The target is a DUF6933 domain-containing protein from Gammaproteobacteria.

Target sequence: MVVLRGTHKLLKVLHTTASPSDFSDTALGDWYINRIVVDRQPLLLCVVANSLLAMITPARDVKNLPQHFPELVQNRLQRLGADQTTVDAEVAAMQAVMVGKTQDRSVVGTMVDFAKVIPYYLPIGGWEMEDLEIAEDKLAETPCRCGRAQATIWPGRDSLRLLQTRWQPVGDVH

Starting nanobody, numbered sequentially along the chain: EVQLVESGGGVVQPGGSLRLSCVASRIKNDLILMAWYRQTPGNQRDWLATIFAVGSKFYADSVKGRFTVSRDNAKNTVYLQMNSLRPEDTALYYCRDFVFDYWGQGTLVTVSS

In silico complex, binder last:
């Protein structure tokens, strides 16, 4: 199960009621989703709570986002270079997609920061899917994080570490 | 075209303070995502602090509570206020523009008696 977190406005477009206080049963946790506009084109910015890994996707079919979301994550983690066994396990844990309200203000703050930066990573006058991927990769290497842990998060590196910790625990046999 | 110039380095005693400046020359720069790094000989550059245009600030554990990053958009400048300096803070200090991946030339900080 994975929980997508958004604003009330986004939740209305998804034609779902806000879930109770369910939590994601995934290594990366809840995905926070916000609509942004760059060069008059609508995009969805998706940021995962536990590592702040970002995905950027066109906002062309938002109502079907829950059905396609596991595939978006699969493609992002593969391009990040995650071990395929951990990708398969993470995606399998996302078979049930729930929708809820935003809860973590530090994740929302990071989304505001990223939303300000993204237009500078994209070509003026238009973008292709490869341009969105380049922007995602630059965000993945951006040190960030405030909040309870107070540790710096490197979204790309820490996503890989969380996937390995959850799905491939190192067995110290003795 | 865009150049980053660090200044404010020097020699200071342990426990002392320095303020580093990073000026983006030649164009208005929104300073959207700026960072400070430091480097000792033979080592990789270590990340110290990041500042976003919206004011969000992040610090490496080794400098949290002693260093403060700030910005002055009117002057196209980012600052690193360094307090309670230690001998291990001796390094060449760099600013970086993450958006365009520009680096300054660096300014040397030496902390010694």
């Amino acid at each position: 199960m994975v929980v997508l977190r958004g604003t009330h406005k986004l939740l209305k477009v998804l034609h779902t009621t806000a879930s109770p206080s369910d939590f994601s049963d995934t290594a990366l946790g809840d995905w926070y989703i916000n609509r942004i506009v760059v060069d008059r084109q609508p995009l969805l910015l998706c940021v995962v709570a536990n590592s702040l890994l970002a995905m950027i996707t066109p906002a062309r079919d938002v109502k079907n986002l829950p059905q396609h979301f596991p595939e978006l994550v699969q493609n992002r983690l593969q391009r990040l270079g995650a071990d395929q066994t951990t990708v398969d396990a993470e995606v399998a844990a996302m078979q049930a997609v729930m929708v809820g309200k935003t809860q973590d203000r530090s994740v929302v703050g990071t989304m505001v920061d990223f939303a300000k930066v993204i237009p500078y990573y994209l070509p003026i006058g238009g973008w292709e899917m490869e341009d969105l991927e380049i922007a995602e990769d630059k965000l993945a290497e951006t040190p960030c994080r405030c909040g309870r842990a107070q540790a710096t998060i490197w979204p790309g590196r820490d996503s890989l570490r969380l996937l390995q910790t959850r799905w491939q625990p190192v067995g110290d046999v003795h | 075209e865009v150049q980053l110039v660090e200044s404010g380095g020097g020699v200071v005693q342990p426990g002392g303070s320095l303020r580093l400046s990073c000026v983006a020359s030649r164009i208005k720069n929104d300073l959207i995502l700026m960072a400070w790094y430091r480097q000792t000989p033979g080592n990789q550059r270590d990340w110290l602090a990041t500042i976003f245009a919206v004011g969000s600030k992040f610090y490496a554990d080794s400098v949290k509570g002693r260093f403060t990053v700030s910005r002055d958009n009117a002057k196209n400048t980012v600052y690193l206020q360094m307090n309670s300096l230690r001998p291990e803070d001796t390094a060449l200090y760099y600013c970086r523009d993450f958006v365009f991946d520009y680096w300054g030339q660096g300014t040397l900080v030496t902390v010694s008696s």

Every structure and every effect on binding described here is predicted by computer, not measured.

What happens with leucine in place of Phe52 and aspartate in place of Val54, both in the binder's CDR2 loop? Phe52 rests against Asp113 and Val117 on a target helix, and Val54 against Asp113 and Lys116.

Result: The predicted effect is strongly negative, and no reliable binding pose emerges. Losing the aromatic ring, or bringing a negative charge near the target's Asp113, could be responsible.

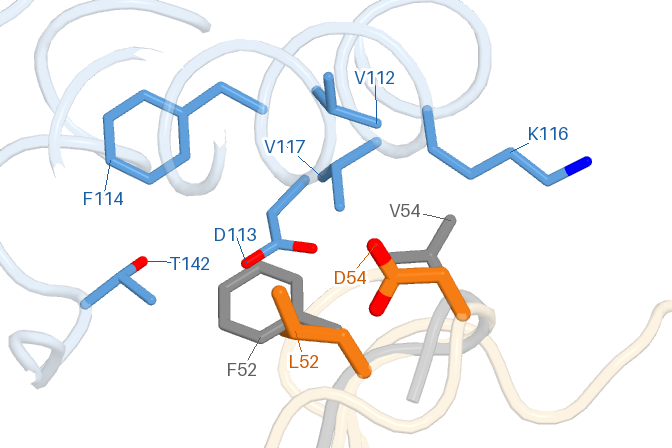
Leucine at 52 and aspartate at 54, overlaid on the earlier pose near Asp113, Lys116 and Val117, with old side chains gray, new ones orange and target residues blue. Dashes in these pictures mark polar contacts in a single prediction; some don't hold up in repeat predictions, and the text doesn't count them.

How about leucine in place of Ile32 and threonine in place of Leu33, in CDR1? Ile32 touches the target's Val117 and Tyr120, and Leu33 its Thr142.

Result: This variant scores far below the starting design and cannot be placed with confidence. The shape and hydrophobicity of this pair may both matter.

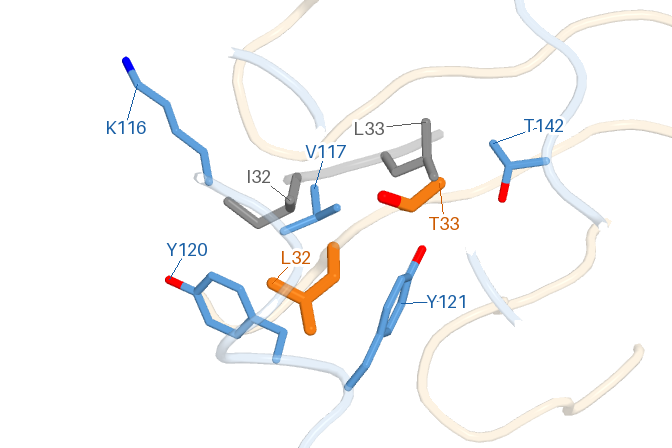
Leucine at 32 and threonine at 33, with target Val117, Tyr120 and Thr142.

What comes of arginine in place of Phe52 and glutamate in place of Tyr59? The binder's Phe52 lies on the target helix, while Tyr59 makes a backbone hydrogen bond to target Thr152.

Result: It is a far poorer predicted binder, with no trustworthy pose. Arginine's charge plausibly fits badly beside the target's hydrophobic Val117, even with Asp113 nearby.

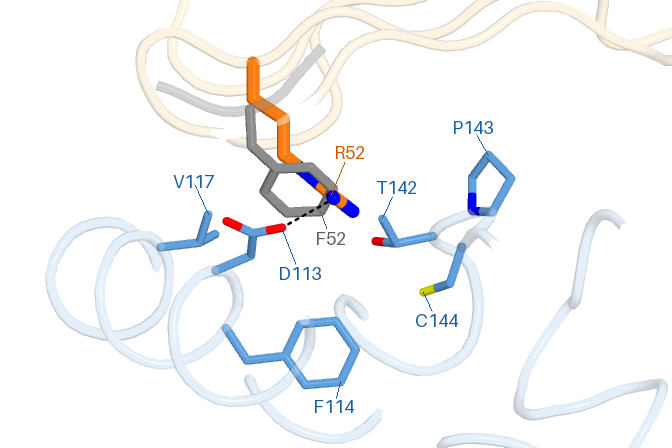
Arginine in place of Phe52, with target Asp113, Phe114 and Val117.

In CDR3, what about isoleucine in place of Val99 and lysine in place of Phe100? Val99 touches the target's Tyr121, whereas Phe100 has no consistent partner.

Result: The predicted effect is positive, and this variant becomes the incumbent, the design that later substitutions build on and are compared with. Ile99 reaches both Tyr120 and Tyr121, although the binder's Asp30 loses its hydrogen bond to Tyr120. Fuller hydrophobic cover of the rings may help, but Lys100 could contribute despite making no lasting contact.

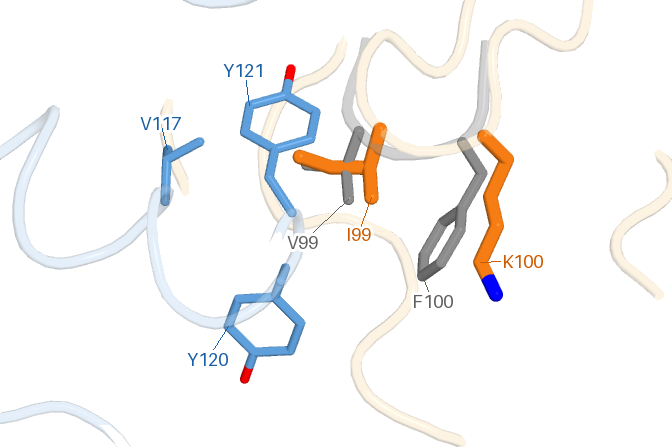
Isoleucine at 99 and lysine at 100, with target Tyr120 and Tyr121.

How does the binder fare with isoleucine in place of Phe52 and asparagine in place of Ser56? Phe52 touches target Asp113 and Val117, and Ser56 hydrogen-bonds to that same aspartate.

Result: The variant scores below the incumbent. Both positions keep their partners and the binder's Asp30 regains its hydrogen bond, but Ile32 leaves target Val117 and Val54 leaves target Asp113. The new shapes may shift how the loops sit on the helix.

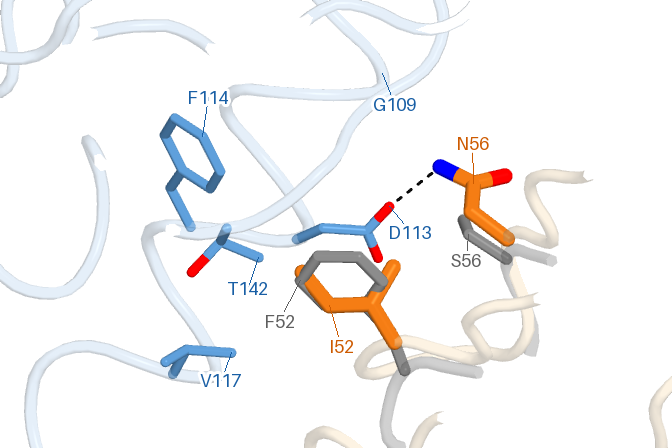
Isoleucine at 52 and asparagine at 56, with target Asp113 and Val117.

What about tryptophan in place of Phe52 and glutamate in place of Phe98? The first ring meets the target's Asp113 and Val117, and the second, in CDR3, meets its Pro143.

Result: This is a poorer predicted binder. Trp52 additionally reaches target Phe114 and Thr142, while Glu98 gives up Pro143 and only grazes target Tyr121 and Lys138. Tryptophan may be too bulky to sit comfortably, even though it touches more.

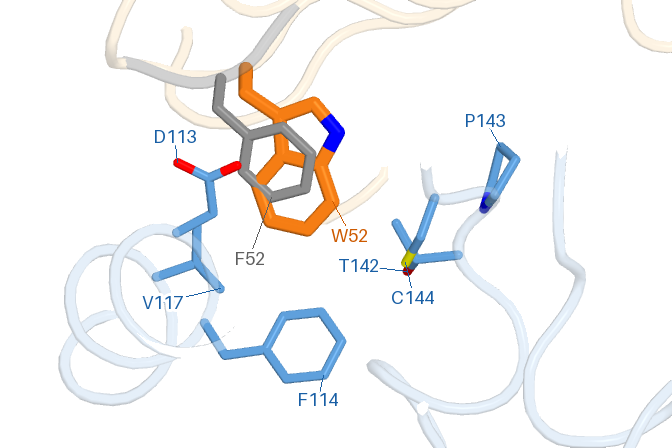
Tryptophan in place of Phe52, with target Asp113, Phe114, Val117 and Thr142.

What if glutamate in place of Phe98 comes with proline in place of Ala53? Phe98 leans on target Pro143, and Ala53, in CDR2, makes no regular contact.

Result: The variant scores above the incumbent, and both substitutions are carried forward. Pro53 meets target Val117, while Glu98 again makes only glancing contact. The binder's Thr50 and Phe58 pick up Pro143 and its Phe52 gains target Thr142, though Leu33 loses Thr142 and Val54 loses Asp113. Proline restricts the backbone and may hold CDR2 in a useful shape, but its effect is not isolated.

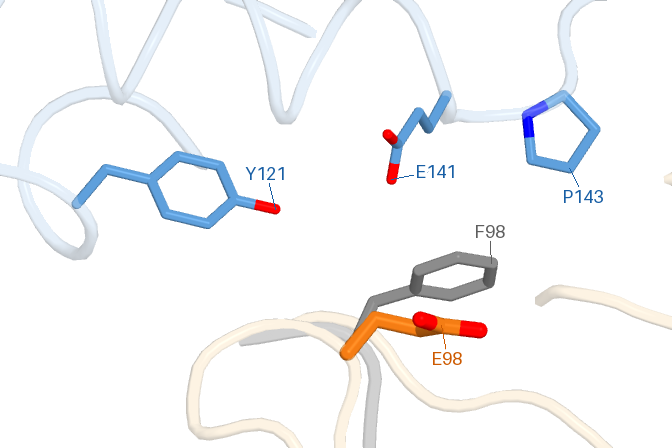
Glutamate in place of Phe98, with target Tyr121, Glu141 and Pro143.

In this setting, what does tryptophan in place of Phe52 do alongside threonine in place of Lys57? Phe52 now touches target Asp113, Phe114, Val117 and Thr142, while Lys57, also in CDR2, has no stable partner.

Result: The predicted effect is negative. Trp52 keeps those contacts and hydrogen-bonds to the backbone of target Pro143, but the binder's Phe58 loses Pro143 and its Lys64 loses a hydrogen bond to the backbone of target Gln150. The larger ring may displace its neighbors.

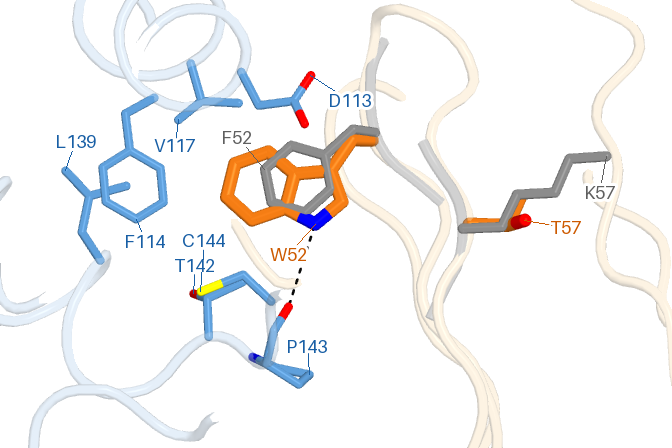
Tryptophan at 52 and threonine at 57, with target Phe114, Thr142 and Pro143.

What follows from valine in place of Phe52 and tyrosine in place of Asp101? Phe52 spans the target's helix and its loop residue Thr142, and Asp101, in CDR3, forms a salt bridge with target Lys138.

Result: The variant falls far below the incumbent. Val52 only brushes target Asp113, and Tyr101 trades the salt bridge for a hydrogen bond to target Glu141. An underfilled space and a lost charge pair are both plausible costs.

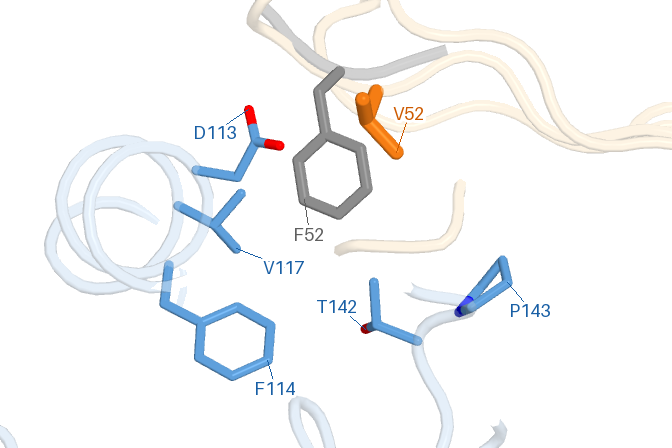
Valine in place of Phe52, with target Asp113, Phe114 and Thr142.

How about leucine in place of Val54 and valine in place of Phe58? Within CDR2, Val54 touches target Lys116, and Phe58 lies along target Pro143, Cys144 and Arg145.

Result: This is a far better predicted binder and the new incumbent. Leu54 keeps Lys116, which the binder's Pro53 now also touches, and Val58 adds target Thr152 to the old ring's partners. The binder's Thr50 loses Pro143, and Phe52 loses target Val117. Compact valine may nestle better against the target's strands, and leucine may better cover the lysine's hydrocarbon stem, but their shares cannot be separated.

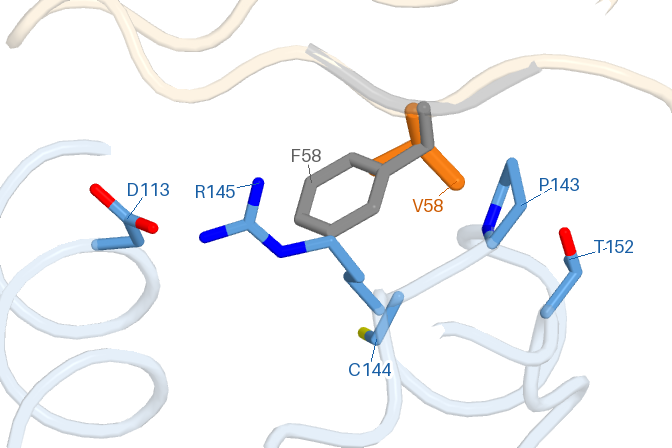
Valine in place of Phe58, with target Pro143, Cys144, Arg145 and Thr152.

What happens with proline in place of Leu33 and leucine in place of Phe52? Leu33 now only skims target Val117, Tyr121 and Thr142, while Phe52 contacts target Asp113, Phe114 and Thr142.

Result: The predicted effect is large and negative, leaving no dependable pose. Proline might distort CDR1, and leucine cannot reproduce a flat aromatic face.

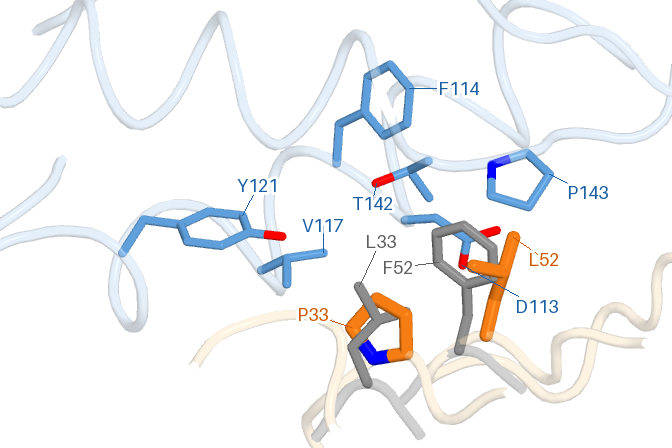
Proline at 33 and leucine at 52, with target Phe114, Val117 and Thr142.

What about tyrosine in place of Leu54 and glutamine in place of Val58? Leu54 sits against target Lys116, and Val58 against target Pro143, Cys144, Arg145 and Thr152.

Result: It scores far below the incumbent. Tyr54 adds target Val112, and Gln58 hydrogen-bonds to Thr152 and the Cys144 backbone, so the contacts do not explain the drop. Stripping water from these polar groups may cost more than the new interactions return.

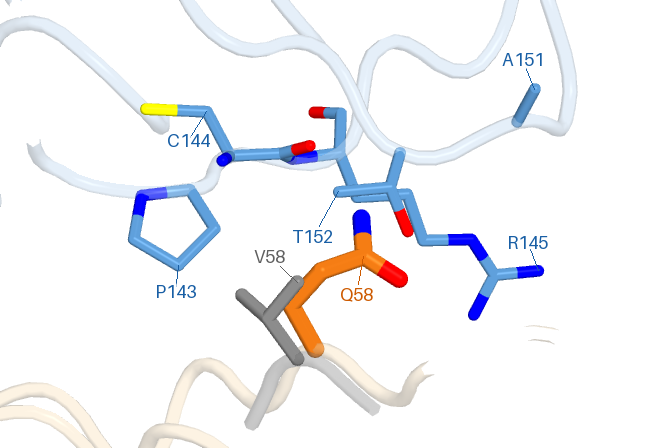
Glutamine in place of Val58, with target Cys144, Arg145 and Thr152.

How does proline in place of Leu33 combine with leucine in place of Val58? Leu33 has only a light hold on the target, whereas Val58 lies against its Pro143 to Arg145 stretch and Thr152.

Result: The pair makes a much poorer predicted binder whose placement is uncertain. Either a strained CDR1 backbone or a longer side chain at 58 could spoil the fit.

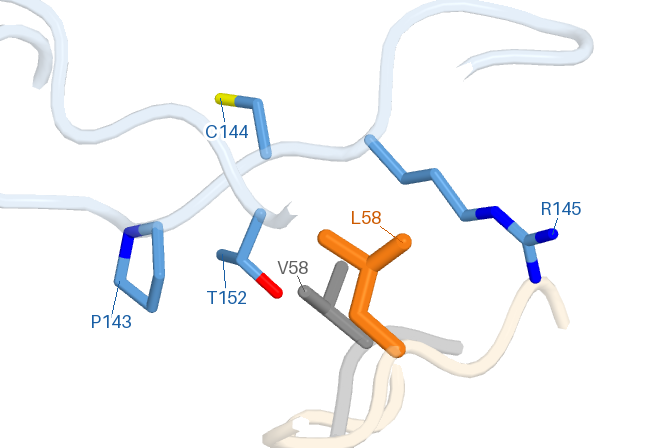
Leucine in place of Val58, with target Pro143, Cys144, Arg145 and Thr152.

What comes of valine in place of Phe52 and valine in place of Ile99? Phe52 touches the target's Asp113, Phe114 and Thr142, and Ile99 its Tyr120 and Tyr121.

Result: The predicted effect is sharply negative. Val99 still reaches both tyrosines, but Val52 keeps only Asp113, and the binder's Ser56 loses its hydrogen bond to that residue. This suggests that the missing ring is the larger problem.

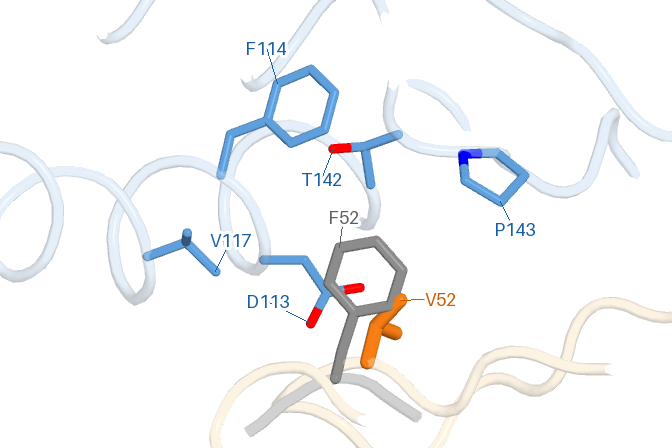
Valine in place of Phe52, with target Asp113, Phe114 and Thr142.

What about leucine in place of Ile32 and aspartate in place of Leu54? The existing residues touch target Tyr120 and Lys116, respectively.

Result: This variant lands far below the incumbent. Leu32 keeps Tyr120, while Asp54 leaves Lys116 and makes a backbone hydrogen bond to target Asp113, bringing two negative charges together. Repulsion is a likely cost, and the binder's Phe52 also loses target Phe114.

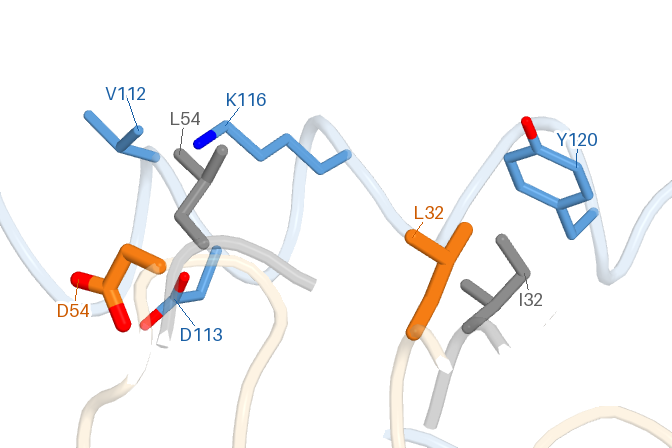
Aspartate at 54 and leucine at 32, with target Asp113, Lys116 and Tyr120.

How does the binder respond to leucine in place of Val58 and asparagine in place of Ile99? Val58 meets the target's strands and Pro143, and Ile99 its Tyr120 and Tyr121.

Result: It becomes a far poorer predicted binder, without a convincing pose. Leucine may fit the strands less neatly, and polar asparagine is probably a weak substitute against the tyrosine rings.

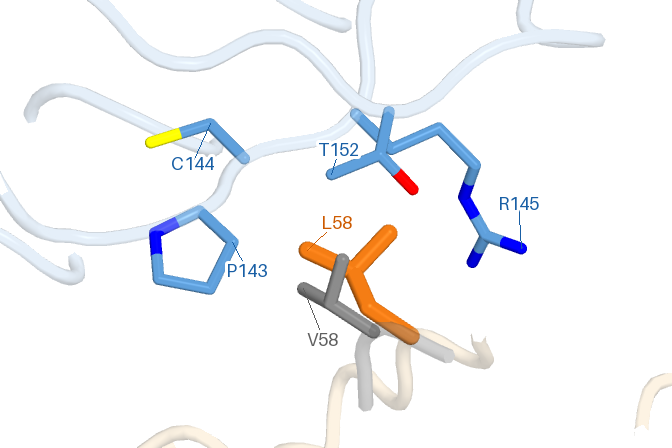
Leucine in place of Val58, with target Pro143, Arg145 and Thr152.

What happens with asparagine in place of Phe52 and serine in place of Tyr59? Phe52 rests on target Asp113, Phe114 and Thr142, and Tyr59 bonds through its backbone to target Thr152.

Result: The variant scores far below the incumbent. Ser59 preserves the backbone bond, while Asn52 exchanges the ring's packing for a hydrogen bond to Asp113. That looks like a poor trade, although losing the tyrosine may also matter.

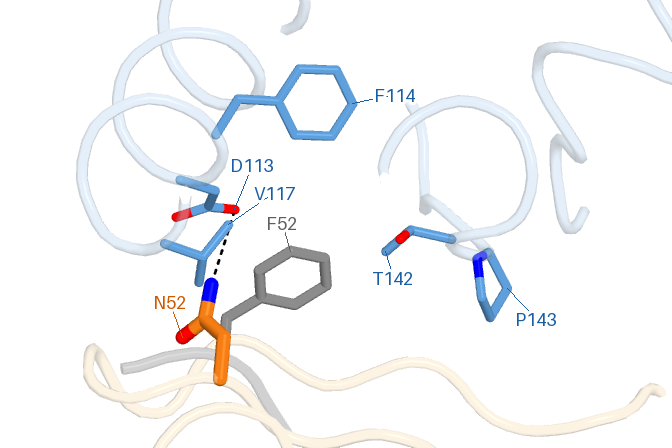
Asparagine in place of Phe52, with target Asp113, Phe114 and Thr142.

The best design overall carries Pro53, Leu54, Val58, Glu98, Ile99 and Lys100. It is a far better predicted binder than the starting nanobody, and its interface is modelled with confidence.

Final sequence: EVQLVESGGGVVQPGGSLRLSCVASRIKNDLILMAWYRQTPGNQRDWLATIFPLGSKVYADSVKGRFTVSRDNAKNTVYLQMNSLRPEDTALYYCRDEIKDYWGQGTLVTVSS

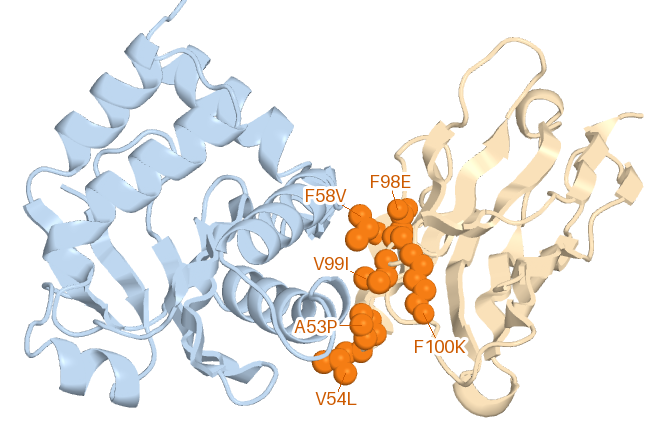
The whole final complex, with the target pale blue, the binder pale orange and side chains that differ from the start as orange spheres.

What does this target want from a binder? Substitutions come in pairs here, so lessons about single positions are inferences. The predictions favor an interface centered on CDR2, with phenylalanine at 52 bridging target Asp113, Phe114 and Thr142. Every variant that replaces it scores lower. Around it they favor proline at 53 and leucine at 54 against the target helix near Lys116, serine at 56 bonding to Asp113, and a compact valine at 58 against the target's strands.

On the flanks, isoleucines at binder positions 32 and 99 cover target Tyr120, with Ile99 also reaching Tyr121. The framework's Trp47 lies against target Pro143, Thr152 and Trp154, while the binder's Lys64 and the backbone of its Tyr59 supply hydrogen bonds.

The predictions argue against aspartate at 54 near the target's Asp113, proline or threonine at 33, and leucine or glutamine at 58. Overall, they favor hydrophobic side chains of well-matched size over extra bulk or extra hydrogen bonds.